# Substitutions in a minibinder against a CdiI C-terminal domain-containing protein

The starting design is a 63-residue minibinder that lays two helices against the strands and loops of its target, a CdiI C-terminal domain-containing protein from a Gemmatimonadales bacterium. All structures and binding outcomes here are computed, not measured, and may be mistaken.

Target sequence: MSTADAKDAHRHAFELKLIGEPQGEGDRLFIWGRMTFGHFHDDFQAPLYDWAPGDYTAQWLEAATRLVEGAPVAVFLTHMVHPSAAYHLGWPAWREGDQVFLQERLFLTEQLTAPFDPQQPEAHAGPRRELTPDGERIAQWRVKLGDVADFLRRRSAGQSG

Starting design: MKKERRDLAIILAYILRLIRRIIEAIEEDEPYSKETIIRSSHNLKQLIELYIKKAKELEEKEK

Folding the sequences together gives this model.
Amino acid sequence: MSTADAKDAHRHAFELKLIGEPQGEGDRLFIWGRMTFGHFHDDFQAPLYDWAPGDYTAQWLEAATRLVEGAPVAVFLTHMVHPSAAYHLGWPAWREGDQVFLQERLFLTEQLTAPFDPQQPEAHAGPRRELTPDGERIAQWRVKLGDVADFLRRRSAGQSG
Amino acid sequence: MKKERRDLAIILAYILRLIRRIIEAIEEDEPYSKETIIRSSHNLKQLIELYIKKAKELEEKEK
């Protein structure tokens, strides 16, 4: 990851975007993504096995819209193999007042109480927990709801074209 | 059966990505590198366990 790209992402307290062009082939096709949640930033590989790049960005807009419109939780999916896959990866985001808390979640399909629904992934998020059952701290990041609203405005303006 | 083998390969490919990410985090010594190492390691453990379970299920189906 280049230093210039990291500085651009850090300018906004909440950001989730795809970078570059799809890479790989077949069952290894993916596109790089970049996230910023406050001071946290990282790059991730989003598989393109079933989903196209636009499916990820549309899902992120839907998740941000849910939070801004008052939903207590939304999930930003970063790794969607296909709906019946054995696992999925995303970032549940819990709204508490004007704050939004994010944790990375590996959704293991066999551990869910219902089949994974990529159109309603928040159904699988559960309540926000700060500790595992064994007492270990769960890494989490915090942004303001206004930061998520700003992300939604930036991305919605880009889609009006 | 072809789908099950494809699913195993996909899981393993992501395991390889997580290993590479952990190595990068160790070498980069960036802010939050320790959090990335721990978080990715927890996901890696879960995916390895998932892989083993799915591999055993495939072996049983092919008997």
């Amino acid at each position: 990851m280049s230093t210039a790209d990291a500085k651009d992402a850090h300018r906004h307290a909440f950001e989730l975007k795809l970078i570059g062009e799809p890479q790989g082939e077949g069952d290894r096709l993916f596109i790089w993504g970049r996230m910023t949640f406050g001071h946290f930033h990282d790059d991730f590989q989003a598989p393109l096995y079933d989903w196209a790049p636009g499916d990820y960005t549309a899902q992120w807009l839907e998740a941000a819209t849910r939070l801004v419109e008052g939903a207590p939780v939304a999930v930003f999916l970063t790794h969607m193999v296909h709906p019946s896959a054995a696992y999925h990866l995303g970032w549940p985001a819990w709204r508490e007042g004007d704050q939004v808390f994010l944790q990375e979640r590996l959704f293991l399909t066999e551990q869910l109480t219902a089949p994974f629904d990529p159109q309603q992934p928040e159904a699988h998020a559960g309540p926000r927990r700060e500790l595992t059952p064994d007492g270990e701290r769960i890494a989490q990041w915090r942004v303001k709801l206004g930061d998520v609203a700003d992300f939604l405005r930036r991305r919605s303006a880009g889609q009006s074209g | 059966m072809k789908k099950e083998r494809r699913d195993l390969a996909i899981i393993l490919a992501y395991i390889l990505r997580l290993i590479r990410r952990i190595i990068e985090a160790i070498e980069e010594d960036e802010p939050y590198s320790k959090e990335t190492i721990i978080r990715s390691s927890h996901n890696l453990k879960q995916l390895i366990e998932l892989y083993i379970k799915k591999a055993k299920e495939l072996e049983e189906k092919e008997k």

On binder helix 1, Ile10, Ile11 and Tyr14 cover a largely aromatic target surface that includes Tyr49, His79 and Tyr87. Arg17 lies against target Trp32, and Arg21 pairs with Asp42. On helix 2, Tyr32 meets target Phe40 and Trp141, Arg39 pairs with Asp42 and Glu104, and Leu47 and Leu50 rest on Tyr87.

Each candidate is built on and compared with the template, the best design up to that point.

## Arg17→Gln

Within the binder, Arg17→Gln greatly decreases predicted affinity for the target. In helix 1, arginine packs against target Trp32 and Gln45, whereas glutamine reaches only Gln45. Leaving the tryptophan ring uncovered may contribute to the loss. The starting design remains the template.

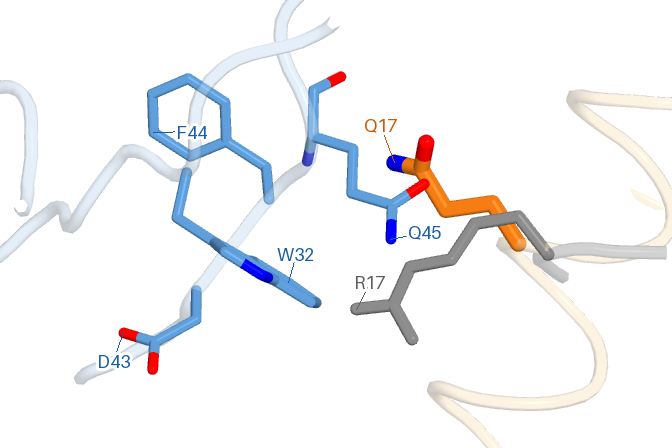
Arg17→Gln near target Trp32 and Gln45, with the old side chain gray, the new one orange and target residues blue. Here and below, any dashes link polar atoms that lie close in one sampled model; the text goes by what most predictions agree on, which may be fewer bonds.

## Ile11→Thr

With Ile11→Thr, predicted binding goes up. Both side chains pack against target Tyr87 from helix 1, so the contacts do not explain the gain. A smaller residue bearing a hydroxyl may suit the partly polar tyrosine. This candidate becomes the template.

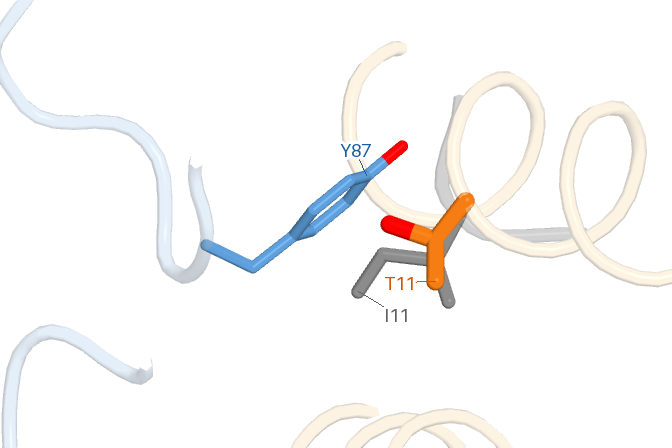
Ile11→Thr beside target Tyr87.

## Ala9→Ser + Arg17→Lys + Lys53→Met

What Ala9→Ser + Arg17→Lys + Lys53→Met produces is much weaker predicted binding. In the template, Ala9 of helix 1 grazes target Arg28, Arg17 covers Trp32, and Lys53 of helix 2 forms a salt bridge with Glu110. Methionine cannot make that bridge, and lysine lacks arginine's flat guanidinium group. The candidate cannot be placed reliably on the target, however, so its contacts and the cause remain unknown. It is set aside.

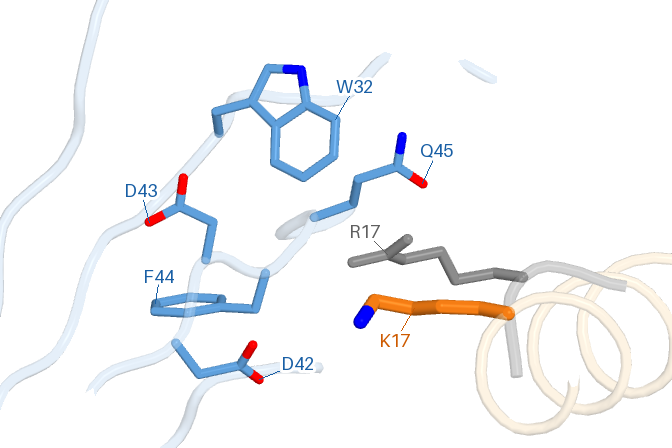
Arg17→Lys with target Trp32, Asp42 and Gln45.

## Arg21→His

Introducing Arg21→His is expected to lower binding. The salt bridge from helix 1 to target Asp42 becomes a hydrogen bond, and binder Tyr32 loses contact with Phe40. Histidine is shorter and mostly uncharged, which probably makes it a poorer partner for the carboxylate. Arg21 stays.

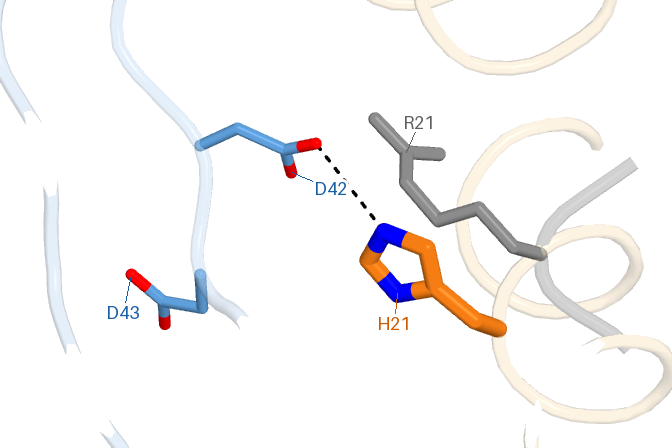
Arg21→His near target Asp42 and Asp43.

## Arg17→Leu + Lys54→Glu

The Arg17→Leu + Lys54→Glu change leaves predicted affinity about the same. Leucine keeps the packing against target Trp32 and Gln45, while position 54 on helix 2 only brushes Ala86 with either charge. Elsewhere, binder Thr11 and Tyr14 gain hydrogen bonds, while Tyr14, Tyr32 and Arg39 lose some packing. The contrast with glutamine suggests that covering Trp32 matters more than charge at position 17 in this template, which is retained.

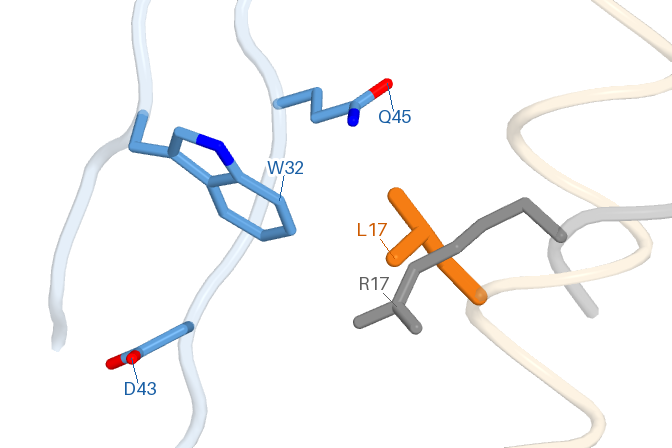
Arg17→Leu with target Trp32 and Gln45.

## Tyr32→Glu + Arg39→Met

If Tyr32→Glu + Arg39→Met is made in helix 2, modelled binding goes up. Glu32 keeps the tyrosine's contacts with target His39 and Trp141 but releases Phe40. Met39 gives up the salt bridges to Asp42 and Glu104, retains packing with Trp91 and Glu104, and adds Phe40, Ala139 and Trp141. A flexible nonpolar chain plausibly suits this aromatic cluster.

Binder Arg17 now pairs with Asp42, and Thr11 and Tyr14 hydrogen-bond to Tyr87 and Glu104, respectively, although Tyr14 loses packing on His79 and Tyr87. Neither substitution can be credited alone, and both enter the template.

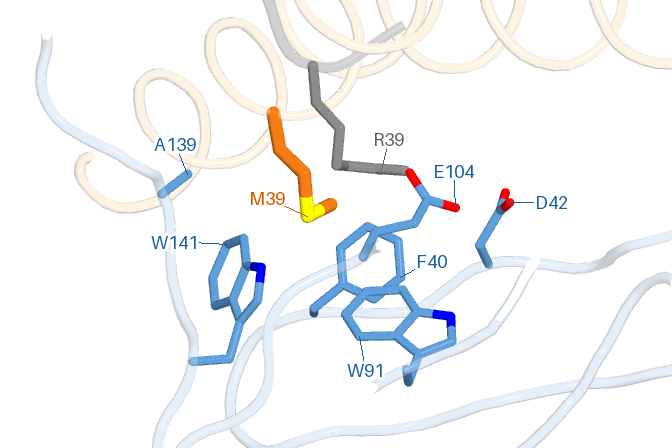
Arg39→Met among target Phe40, Trp91, Glu104, Ala139 and Trp141.

## Ala9→Ser + Thr11→Ile + Glu32→Phe

Ala9→Ser + Thr11→Ile + Glu32→Phe yields far weaker predicted binding. Ser9 gains a hydrogen bond to target Arg28, but Ile11 cannot keep the one to Tyr87, and Phe32 touches His39 without reaching Trp141. Binder Arg17 also leaves Trp32, and Glu24 approaches the like-charged Asp42. Undoing the earlier favorable threonine substitution probably contributes, though it is not isolated here. The template is unchanged.

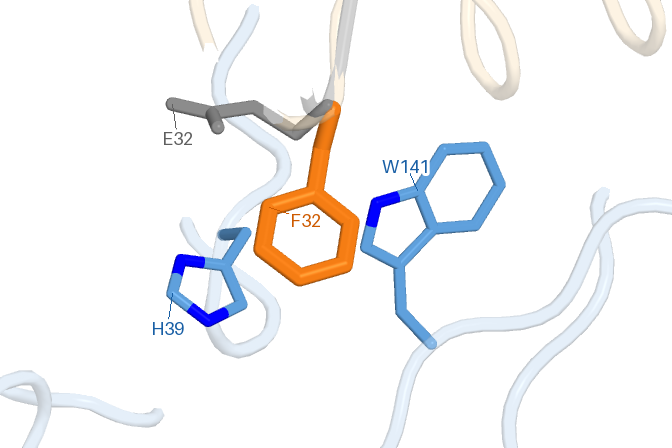
Glu32→Phe near target His39 and Trp141.

## Ser40→Tyr

Introducing Ser40→Tyr sharply lowers predicted binding. Serine, on helix 2, has no persistent target contact, whereas tyrosine packs against target Phe40 and hydrogen-bonds to Asp42. However, binder Arg21 loses its own packing on Phe40, and the Thr11 and Tyr14 hydrogen bonds disappear. The bulky ring may disturb its neighbors by more than its contacts repay. Ser40 is kept.

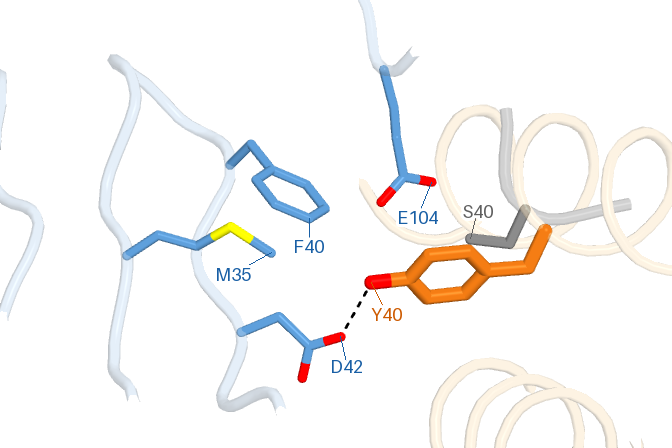
Ser40→Tyr with target Met35, Phe40, Asp42 and Glu104.

## Arg21→His + Glu32→Ala + Glu35→Gln

The Arg21→His + Glu32→Ala + Glu35→Gln change greatly decreases predicted affinity. In this template Arg21 bridges to target Asp42 and Glu104, while His21 scarcely reaches Asp42. Ala32 loses His39 and Trp141. On helix 2, neutral Gln35 gives up the salt bridge to Arg137 and the hydrogen bond to the Gln140 backbone. Each site loses interactions, so the cost may be shared. The candidate is dropped.

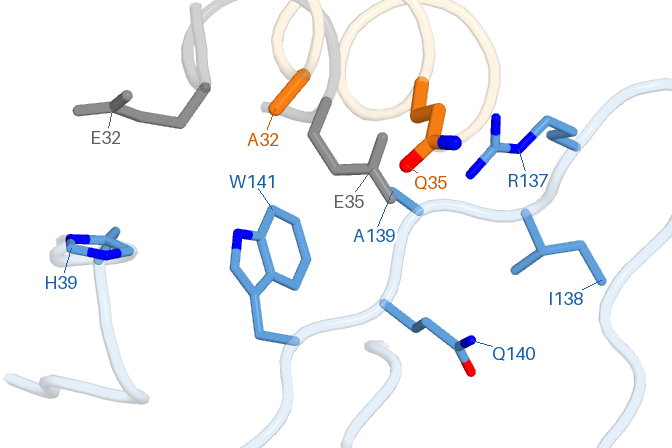
Glu35→Gln and Glu32→Ala near target His39, Arg137, Gln140 and Trp141.

## Ala9→Ser + Tyr14→Gln + Ile38→Leu

With Ala9→Ser + Tyr14→Gln + Ile38→Leu, predicted binding goes up. Ser9 packs against target Arg28, which alanine only grazes. In helix 1, Gln14 trades tyrosine's Leu89 contact and Glu104 hydrogen bond for packing on His79. In helix 2, Leu38 meets Arg137, where isoleucine meets Ala139.

The gain comes despite the loss of the Thr11 hydrogen bond and the approach of binder Glu24 to Asp42. The contacts offer no clear explanation, and no substitution is isolated. All three are carried forward.

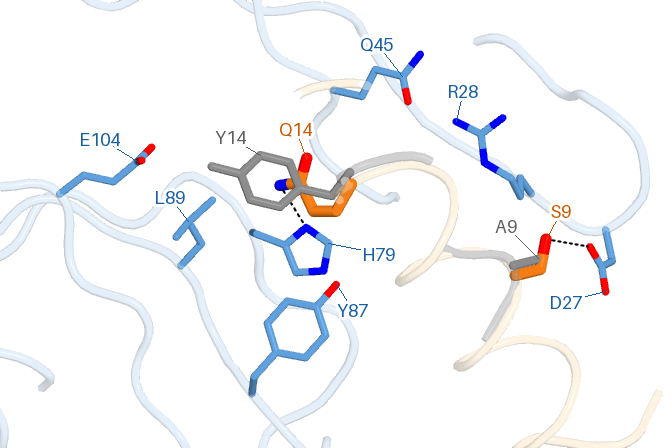
Tyr14→Gln and Ala9→Ser with target Arg28, His79, Leu89 and Glu104.

## Arg21→Lys + Pro31→Glu + Thr36→Val

What Arg21→Lys + Pro31→Glu + Thr36→Val produces is much weaker modelled binding. Lys21 retains the salt bridge to target Asp42 but loses Glu104 and Phe40. Position 31, in the binder's loop, makes no lasting contact either way, and Val36 on helix 2 packs against Phe40 as threonine does. Lysine's single amino group may be unable to span both carboxylates, though losing proline could also alter the loop. The template stands.

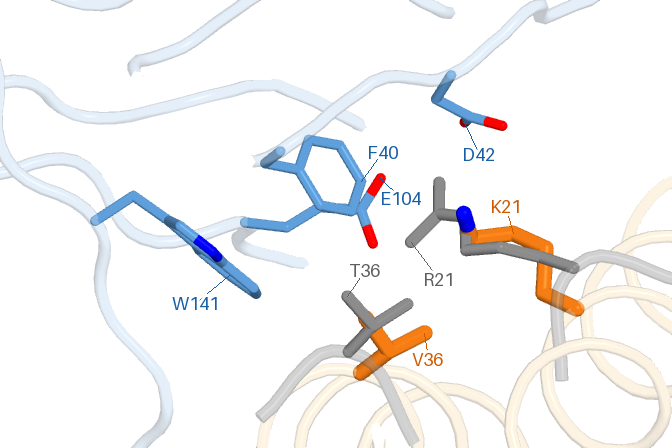
Arg21→Lys and Thr36→Val near target Phe40, Asp42 and Glu104.

## Arg21→Lys + Glu32→Phe + Thr36→Val

Introducing Arg21→Lys + Glu32→Phe + Thr36→Val is predicted to lower binding greatly. Lys21 again holds only target Asp42. Phe32 and Val36 both gain contact with Trp141, but binder Met39 loses it. A similar loss with Pro31 intact points toward the shared Lys21 or Val36, and the contacts make lysine the likelier cause. None is adopted.

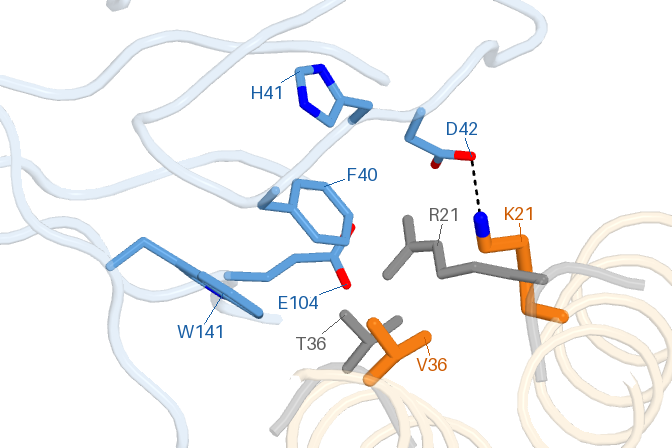
Arg21→Lys and Thr36→Val with target Phe40, Asp42, Glu104 and Trp141.

## Ser40→Tyr on the Gln14 template

In the current template, Ser40→Tyr decreases predicted affinity, though less severely than before. Tyrosine again adds contacts with target Phe40 and Asp42. Along helix 1, Ile10 loses Tyr49, Ala13 loses Arg28 and Arg17 loses Trp32, suggesting that the added bulk shifts how the binder sits. Serine is retained.

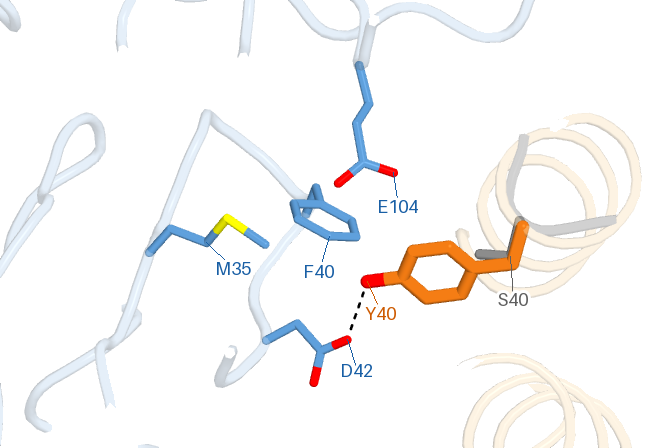
Ser40→Tyr beside target Phe40 and Asp42.

## Arg17→Phe + Arg21→Lys + Glu32→Phe

If Arg17→Phe + Arg21→Lys + Glu32→Phe is made, predicted binding falls steeply. Phe17 packs against target Trp32, Phe44 and Gln45, but forfeits the salt bridge to Asp42 and the hydrogen bond to the Asp43 backbone. Lys21 keeps only its Asp42 bridge, and Phe32 meets His39 as glutamate does. Added aromatic packing apparently cannot offset the thinner charge network. The template is kept.

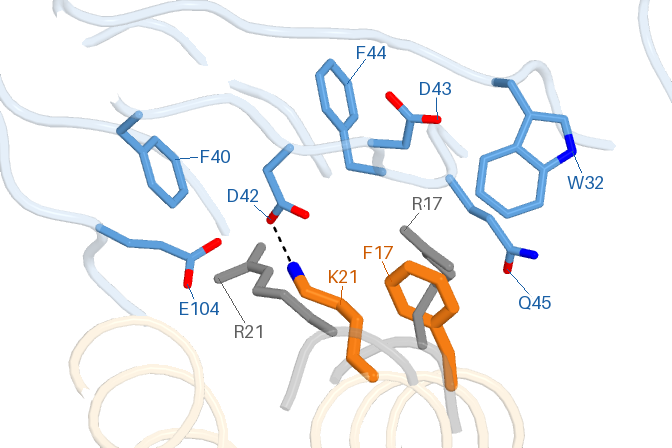
Arg17→Phe and Arg21→Lys with target Trp32, Asp42, Phe44 and Glu104.

## Glu32→Phe + Ser40→Tyr

Glu32→Phe + Ser40→Tyr gives far weaker predicted binding. Phe32 adds contact with target Trp141, and Tyr40 again engages Phe40 and Asp42. Helix 1 loses the same contacts with Tyr49, Arg28 and Trp32 as with Tyr40 alone, which implicates the tyrosine. The pair is not carried forward.

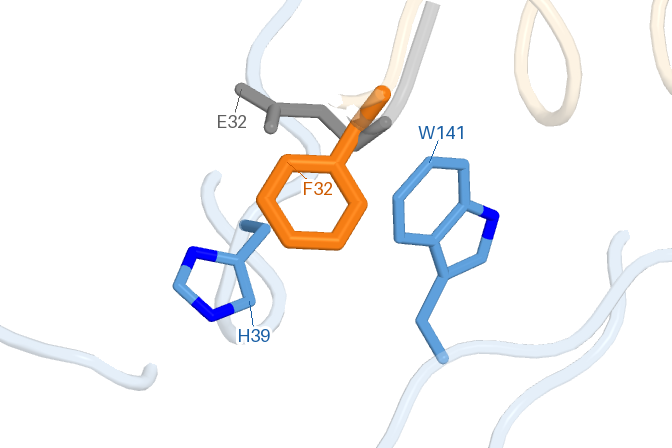
Glu32→Phe with target His39 and Trp141.

## Glu32→Phe

Introducing Glu32→Phe alone is expected to leave binding essentially intact. Phenylalanine keeps the contact with target His39 and adds Trp141, without evident benefit. This position near the start of helix 2 thus appears tolerant, and the earlier losses in candidates carrying Phe32 probably arise from the accompanying substitutions or their combination. Glu32 remains.

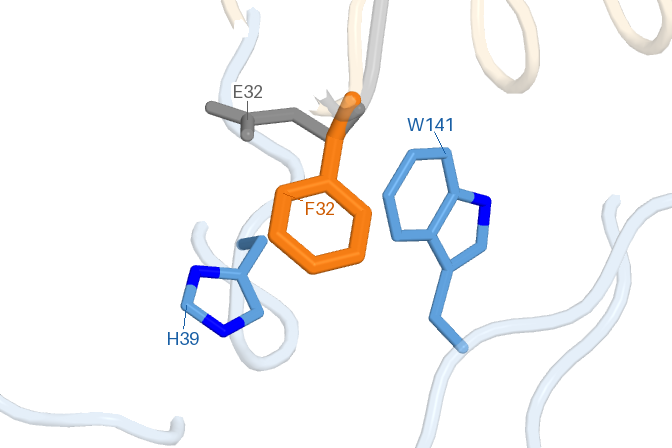
Glu32→Phe beside target His39 and Trp141.

## Final design

The best design carries Ala9→Ser + Ile11→Thr + Tyr14→Gln + Tyr32→Glu + Ile38→Leu + Arg39→Met. It is predicted to bind far better than the starting design, and its interface is modelled with confidence.

Final sequence: MKKERRDLSITLAQILRLIRRIIEAIEEDEPESKETILMSSHNLKQLIELYIKKAKELEEKEK

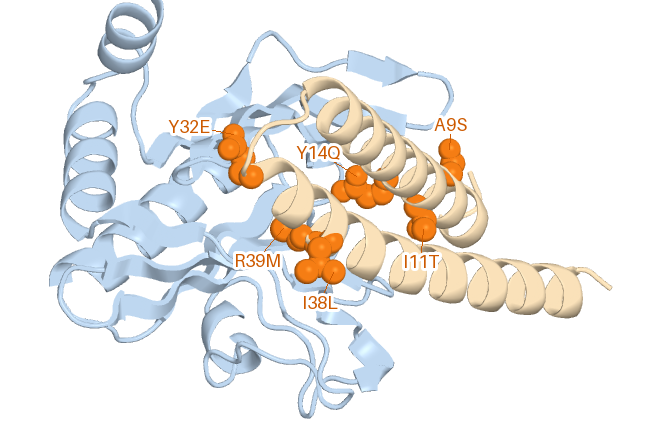
The whole final complex, with the target pale blue, the binder pale orange and side chains that differ from the start as orange spheres.

## What the target wants from a binder

The predictions favor arginine at binder position 21, where it spans target Asp42 and Glu104 and packs against Phe40. Every candidate with histidine or lysine there fares worse. Position 17 appears to need a side chain that covers Trp32. Leucine is tolerated in an early template, while arginine also reaches Asp42 in the final one.

On helix 2, the favored design places nonpolar Met39, introduced together with Glu32, among target Phe40, Trp91 and Trp141. It keeps Glu35 paired with Arg137, Lys53 paired with Glu110, and Leu47 and Leu50 on Tyr87, although none of these is tested alone. Threonine is preferred to isoleucine at position 11 beside Tyr87, and Ser9, Gln14 and Leu38 are favored as a set. Position 32 accepts glutamate or phenylalanine.

The predictions argue against glutamine at position 17, against replacing Arg21, and against a bulky tyrosine in place of the small Ser40, where new local contacts come with losses along helix 1.